Nanobody mutations at a helical site on a putative LexA repressor

The site on the putative repressor LexA from Ligilactobacillus equi posed a problem of mixed chemistry. Its helices and loops placed small alanines and larger hydrophobic residues among lysines, asparagines and exposed backbone groups. A binder had to cover nonpolar surface while compensating for the water it displaced from polar atoms nearby.

Target sequence: MDYAEHVKSSVAKYLAKHLAESNMTINAMAKDMNAKGYLIRPTTLANYFNGATMVPGSNALMIADYCGTSVDELLGAYVE

Starting nanobody (VHH) sequence: QVQLVESGGGLVQTGGSLRLSCAASGRTISDYNIGWFRQAPGKEREFVSSITGIFNFTFYANSVKGRFTISRDNAKNTVYLQMNSLKAEDTAVYYCAAEDSGDIGIGRAESYDYWGQGTQVTVSS

Structure prediction before any mutation:
């Protein structure tokens, strides 16, 4: 398994799910996060969505907390 | 810039099936998130389905889940919308649209930068 590509794909999937469920754009999500004390730039979120950059652990925790999911789900941990 | 041409619309009976095609030219379709939207007369355009470019994630409006399937054929530079179990309420002009990596919005029409001309789908009883 390519762990880097797996994590990038999983993070992108959860960001896409959140945008679809909340009916937000990336910019709107970043603004909502910042208003709630989750400091992140819109370009940073866009890069995670596109798989351009690897999420650092601090941002993984922040995004999981904001989305109401676990870090394990965000990063694509297996349970089987 | 990418150009999108829809095809495959037509007249079909309730319960029938159609497959819409969205053929891209000028650019590679997998560089874009592709969405299908529809608009019935007198109504606002509504989201139907989308597929993301890089990772192939698919999304569906609740009204079409289980009946419609979006797919992409990179070799033909085309996205398809397979529509099964068609209902009268599916009657609309169907548009495909492309969204690059700018302000990404899965189900939001205003985030899509390039639009096809539309293809009419009419479902009769």

Residues were numbered sequentially along each chain, rather than by an antibody convention. All structures and effects described here were computed from models of the interface, and none was measured. The nanobody met the target through its CDR2 and CDR3 loops. Each step was made on the current lead, initially the starting design, and compared with it.

The first step, R108V, replaced a CDR3 arginine that lay against target Asn23 and Met24 and hydrogen-bonded to the Asn23 backbone. Predicted affinity rose, and the variant became the current lead. Valine gave up the hydrogen bond but kept both neighbors and added target Thr25, while binder Ile106 lost contact with target Leu19. A compact side chain probably fitted this target loop at less cost than a long, flexible, charged one.

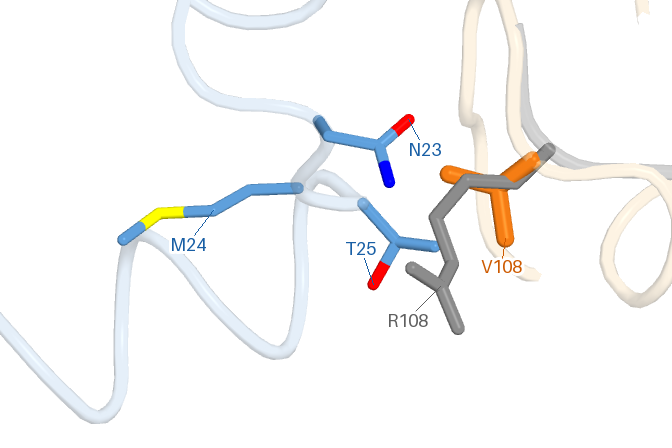
R108V is shown with the old side chain in gray, the new one in orange, and target Asn23, Met24 and Thr25 in blue. Each close-up shows one of several predicted models, with close polar atoms joined by dashes; the text follows the consensus of the predictions, so the two can differ.

F59H altered a CDR2 phenylalanine that rested on target Ala16, Lys17 and Ala20. The predicted effect was strongly negative. No reliable binding geometry emerged, so the new contacts were unknown. The two alanine methyl groups offered no hydrogen-bond partner, and probably suited a nonpolar ring better than a polar imidazole.

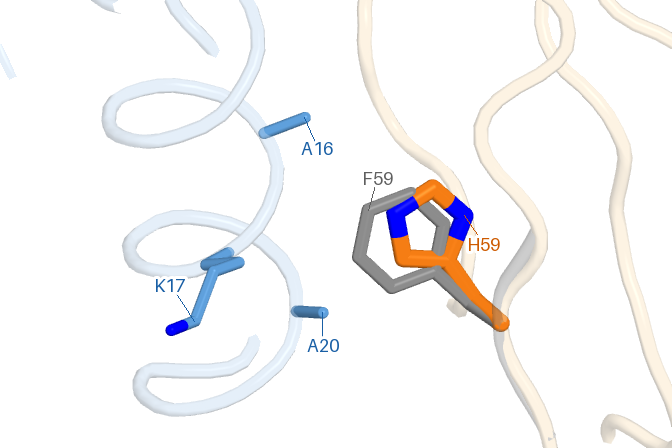
F59H is superimposed on the earlier design's pose, beside target Ala16, Lys17 and Ala20.

The next mutation, F55L, removed the CDR2 ring that covered target Ser9, Ala12 and Gly51. Predicted affinity fell. Leucine left that patch and touched target Asn50 instead. Such small residues present a shallow surface, which a flat ring probably covered better than a branched chain could.

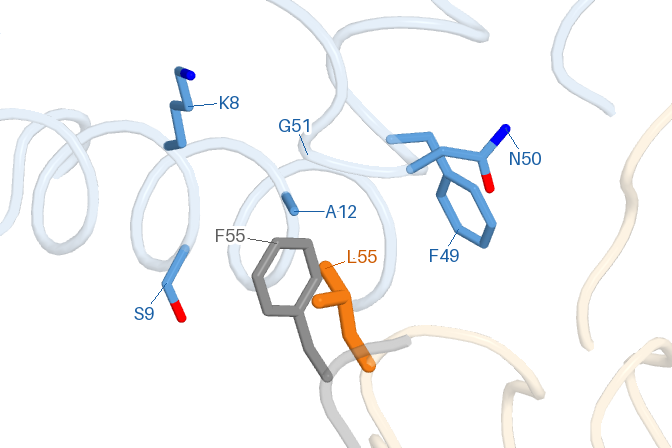
F55L is shown near target Ser9, Ala12, Asn50 and Gly51.

In CDR3, I104V shortened a residue that contacted target Ile26 and Phe49 and shared a backbone-to-backbone hydrogen bond with Ile26. Predicted affinity was essentially unchanged, and the current lead kept isoleucine. Valine retained the hydrogen bond and the Phe49 contact but no longer packed against Ile26, suggesting that the extra carbon contributed little.

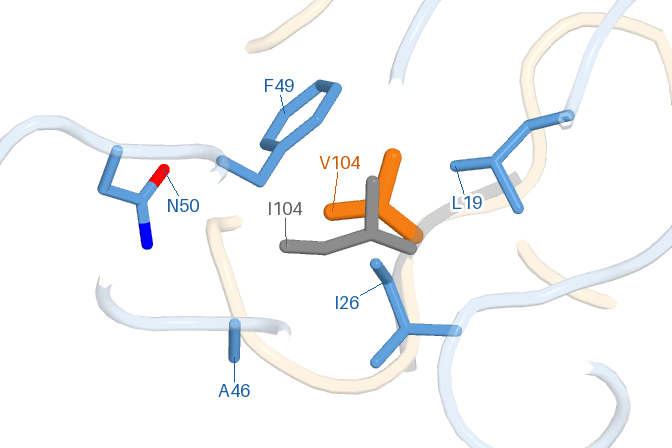
I104V is shown with target residues including Ile26 and Phe49.

F57Y added a hydroxyl to the CDR2 ring lying on target Ala12 and Lys13. Here the predicted effect was negative. Tyrosine hydrogen-bonded to both the side chain and the backbone of target Ser9 and stayed on Lys13, but lost Ala12. The new bonds apparently did not repay the lost nonpolar contact and the cost of stripping water from the hydroxyl.

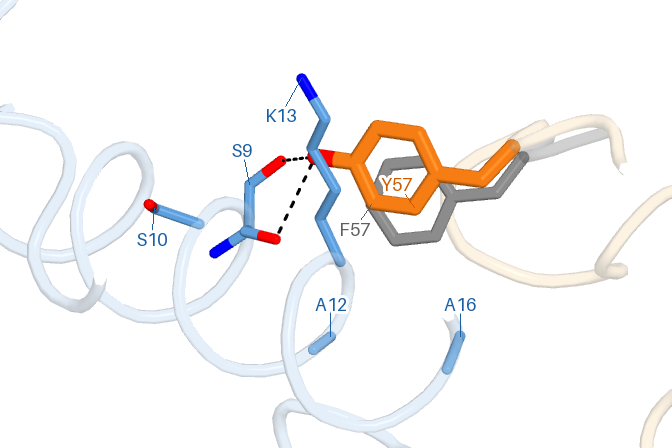
F57Y is shown beside target Ser9, Ala12 and Lys13.

With F59L, an aliphatic side chain replaced the ring on target Ala16, Lys17 and Ala20. The change lowered predicted affinity. Leucine reached Ala16 and Lys17 but not Ala20, a loss apparently not offset by new contacts of binder Phe57 with target Ser9 and binder Ile106 with target Leu19. Taken with the histidine result, this suggested that the position needed both nonpolar character and enough length to span the helix face.

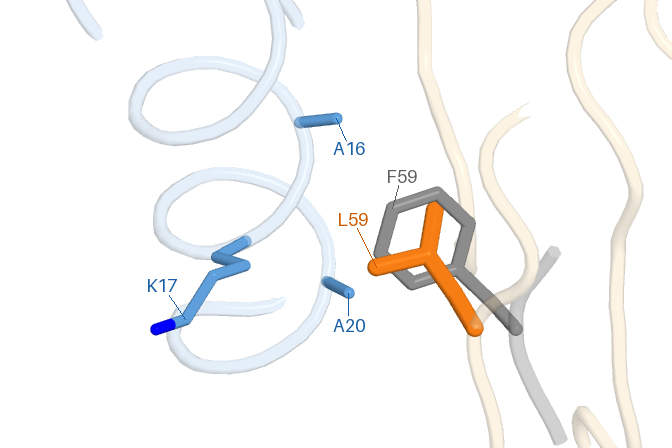
F59L is shown against target Ala16, Lys17 and Ala20.

The following step combined F55Y, G107T and D113N. Binder Phe55 had covered target Ser9, Ala12 and Gly51; in CDR3, Gly107 had only grazed target Asn23, and Asp113 had made no consistent contact. The predicted effect was positive, and all three mutations entered the current lead. Tyr55 covered the same patch as phenylalanine, Thr107 lay against target Ala20 and hydrogen-bonded to Asn23, and Asn113 stayed off the interface. Threonine, with a methyl and a hydroxyl, was a plausible match for that mixed surface, but no variant isolated it, so the gain could be assigned only to the set.

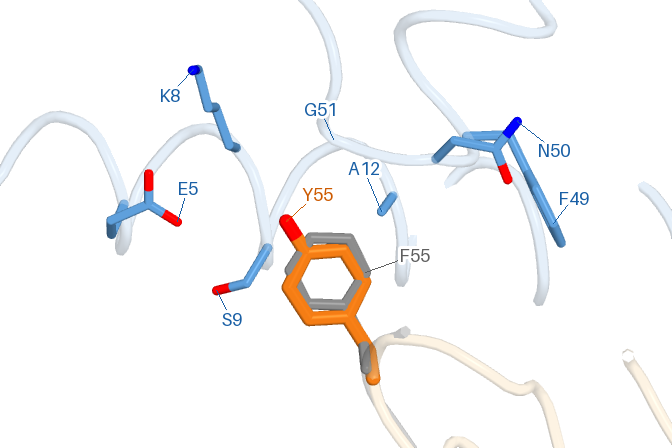
F55Y is shown with target residues including Ser9, Ala12 and Gly51.

G53R placed a long, charged side chain at a CDR2 position that had no persistent contact with the target. The predicted effect was neutral, and the mutation was not kept. Arginine only brushed target Asn50 and probably remained mostly in solvent.

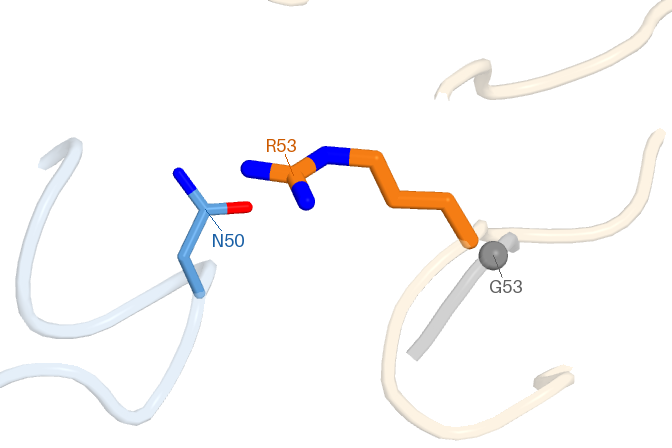
G53R is shown near target Asn50.

I104V was then applied to the updated lead, where isoleucine still touched target Ile26 and Phe49 and made its backbone bond to Ile26. Predicted affinity held about level, and isoleucine stayed. As before, valine preserved the backbone bond and the Phe49 contact, which appeared to matter more than side-chain packing on Ile26.

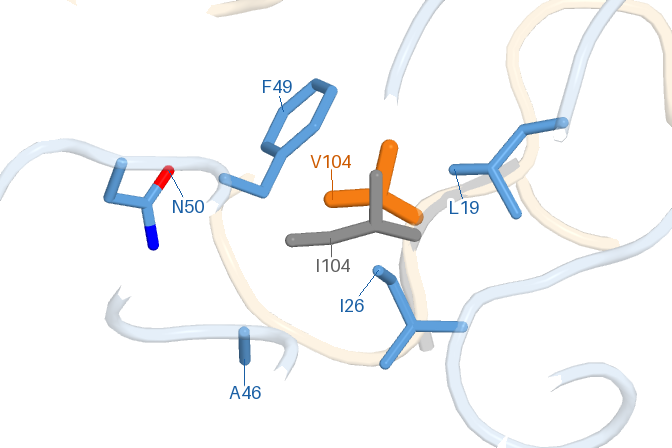
I104V in the updated lead is shown with target residues including Ile26 and Phe49.

V108R restored the original arginine in place of the valine that lay along target Asn23, Met24 and Thr25. Predicted affinity declined. Arginine regained its hydrogen bond to the Asn23 backbone and lost Thr25. The preference for valine thus held in both backgrounds, supporting the inference that close packing was worth more here than an exposed hydrogen bond.

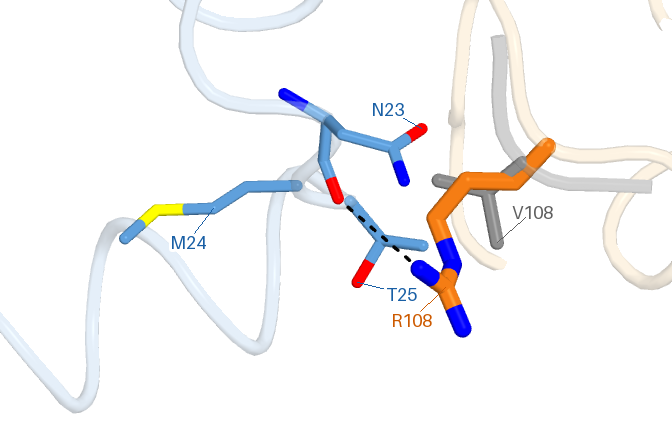
V108R is shown beside target Asn23, Met24 and Thr25.

G105H introduced a ring at a CDR3 glycine that had only light contact with target Met24 and Thr25. A steep fall in predicted affinity followed, and the complex could not be modelled with confidence. Glycine sat between binder Ile104 and Ile106, both in contact with the target, and may have provided a close approach or a backbone conformation that histidine could not.

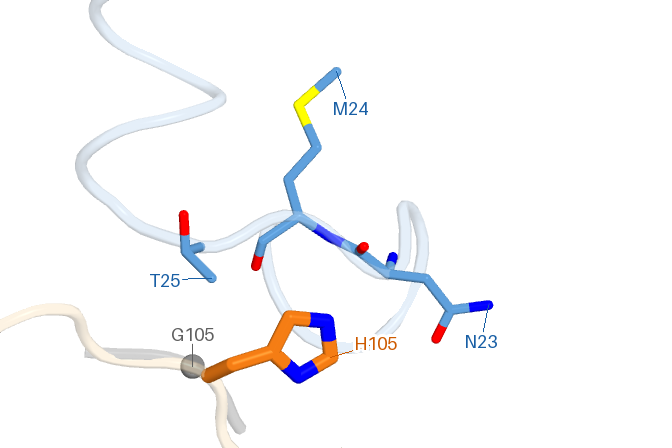
G105H is shown near target Asn23, Met24 and Thr25.

Y55N, F57L and D103Y were introduced together. Binder Tyr55 had covered target Ser9, Ala12 and Gly51, and Phe57 had rested on Ala12 and Lys13. In CDR3, Asp103 had lain against target Thr25 and Asn27, hydrogen-bonding to Thr25 and to the backbone of Ile26 and Asn27. Their combined predicted effect was severely negative, with no dependable pose. Removing aromatic packing in one loop and a polar anchor in the other probably weakened both, although the individual contributions could not be separated.

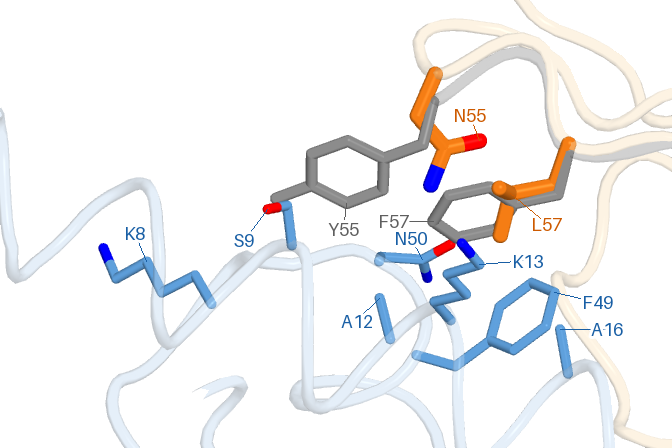
Y55N and F57L are overlaid on the earlier design's pose, with target residues including Ser9, Ala12 and Lys13.

Another combination comprised Y55Q, D103T and I104Q. It replaced the ring on target Ser9, Ala12 and Gly51, the aspartate bonded to the target's Thr25–Asn27 segment, and the isoleucine on target Ile26 and Phe49. Predicted affinity dropped sharply, and the binder's placement was uncertain. Glutamines may have been poor substitutes at the two packing positions, and threonine lacked the carboxylate, but no single mutation could be held responsible.

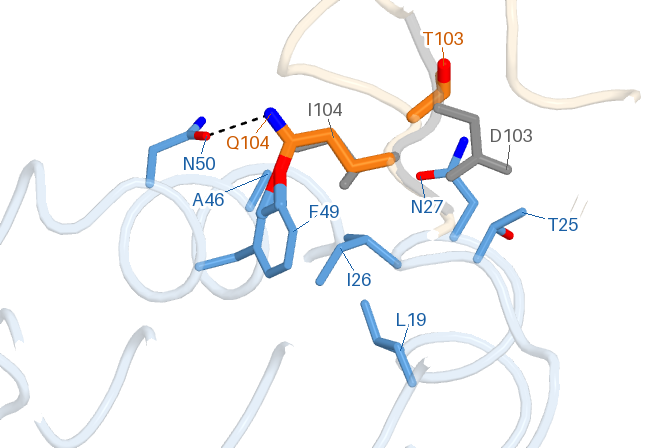
I104Q and D103T are shown with target residues including Thr25, Ile26, Asn27 and Phe49.

G105Y returned to the glycine that skimmed target Met24 and Thr25. The predicted effect was large and negative, and no trustworthy complex was obtained. The shared result for tyrosine and histidine suggested a limit of space or backbone geometry, though smaller side chains were not tested.

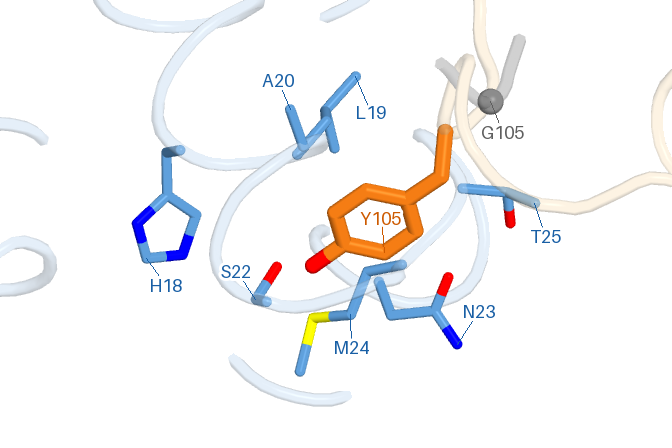
G105Y is laid onto the earlier design's pose, near target residues including Leu19, Asn23, Met24 and Thr25.

D103I exchanged the carboxylate that hydrogen-bonded to target Thr25 and the backbone of Ile26 and Asn27 for a hydrocarbon. Predicted affinity fell markedly. Isoleucine touched only Thr25 and formed none of those bonds, and binder Phe59 lost target Lys17. Ile26 and Asn27 begin a helix, where backbone NH groups typically lack partners, so aspartate probably served as a cap. This single mutation also showed that replacing Asp103 could by itself cause a loss as large as those of the combinations that altered it.

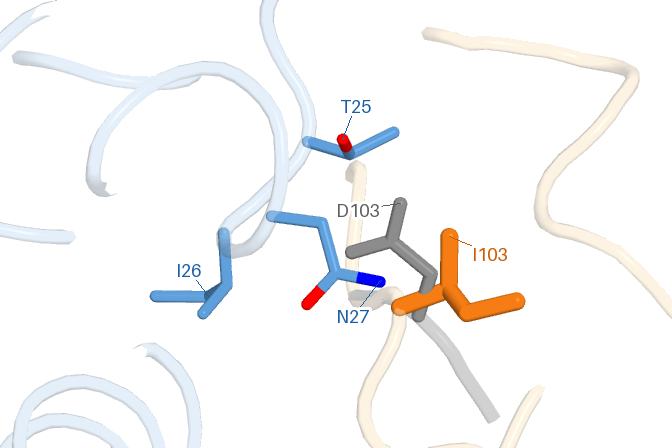
D103I is shown beside target Thr25, Ile26 and Asn27.

In CDR1, N33Y enlarged a residue that had made only marginal contact with target Phe49. The predicted effect proved strongly negative. Tyrosine packed against Phe49 and hydrogen-bonded to target Asn50, while binder Ile104 lost its packing on target Ile26. The contacts did not explain the result, since I104V had shed the same packing without penalty; the larger ring may have crowded CDR3.

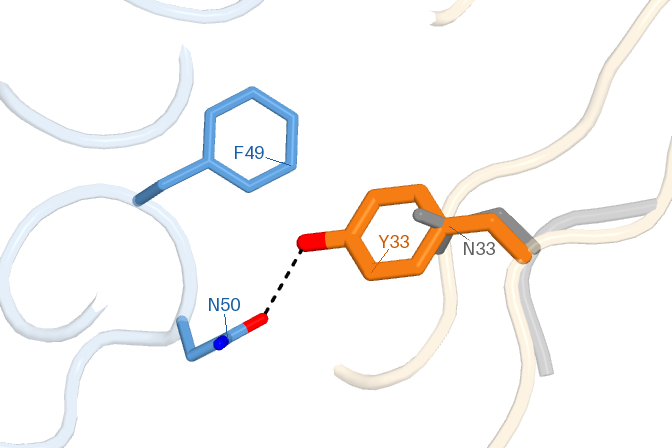
N33Y is shown near target Phe49 and Asn50.

F59W, I104L and I106L together reshaped hydrophobic residues in both loops. Binder Phe59 had touched target Ala16, Lys17 and Ala20, Ile104 had touched Ile26 and Phe49, and Ile106 had touched Ala16, Ala20 and Phe49. Predicted affinity fell by a wide margin. Trp59 kept the same partners, and Leu104 kept Phe49 and the backbone bond but lost its packing on Ile26, while Leu106 lost Ala20. These modest changes did not fully account for the decline. Side-chain shape probably mattered beyond hydrophobicity, but the mutations were not tested separately.

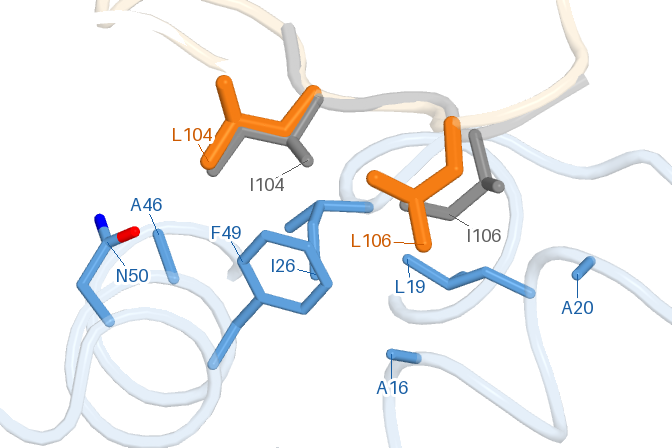
I104L and I106L are shown with target residues including Ala16, Ala20, Ile26 and Phe49.

The best design overall carried F55Y, G107T, R108V and D113N. Its interface was modelled with confidence, and its predicted affinity was far higher than that of the starting nanobody.

Final sequence: QVQLVESGGGLVQTGGSLRLSCAASGRTISDYNIGWFRQAPGKEREFVSSITGIYNFTFYANSVKGRFTISRDNAKNTVYLQMNSLKAEDTAVYYCAAEDSGDIGITVAESYNYWGQGTQVTVSS

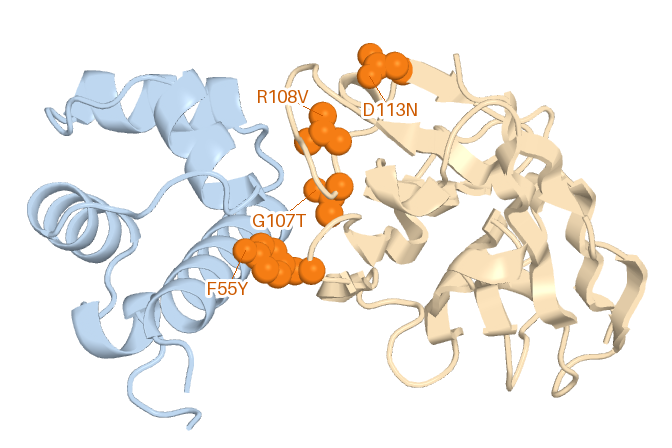
The final complex is shown with the target in pale blue, the binder in pale orange, and side chains that differ from the start as orange spheres.

The predictions favored a binder that laid aromatic rings across the target's small residues: tyrosine or phenylalanine at position 55 over Ser9, Ala12 and Gly51, phenylalanine at 57 over Ala12 and Lys13, and phenylalanine at 59 over Ala16, Lys17 and Ala20. In CDR3, they favored aspartate at 103 to cap the helix beginning at target Ile26, isoleucine or valine at 104 to meet target Phe49 while pairing with the Ile26 backbone, glycine at 105, and valine at 108 along the target's Asn23–Thr25 loop. Binder Ile106 and Thr107 completed the coverage around target Ala20, although neither was varied alone. The predictions disfavored leucine at 55 or 59, histidine at 59, rings at 105, tyrosine at 33, loss of the carboxylate at 103, and hydrogen bonds gained at the expense of packing at 57 or 108.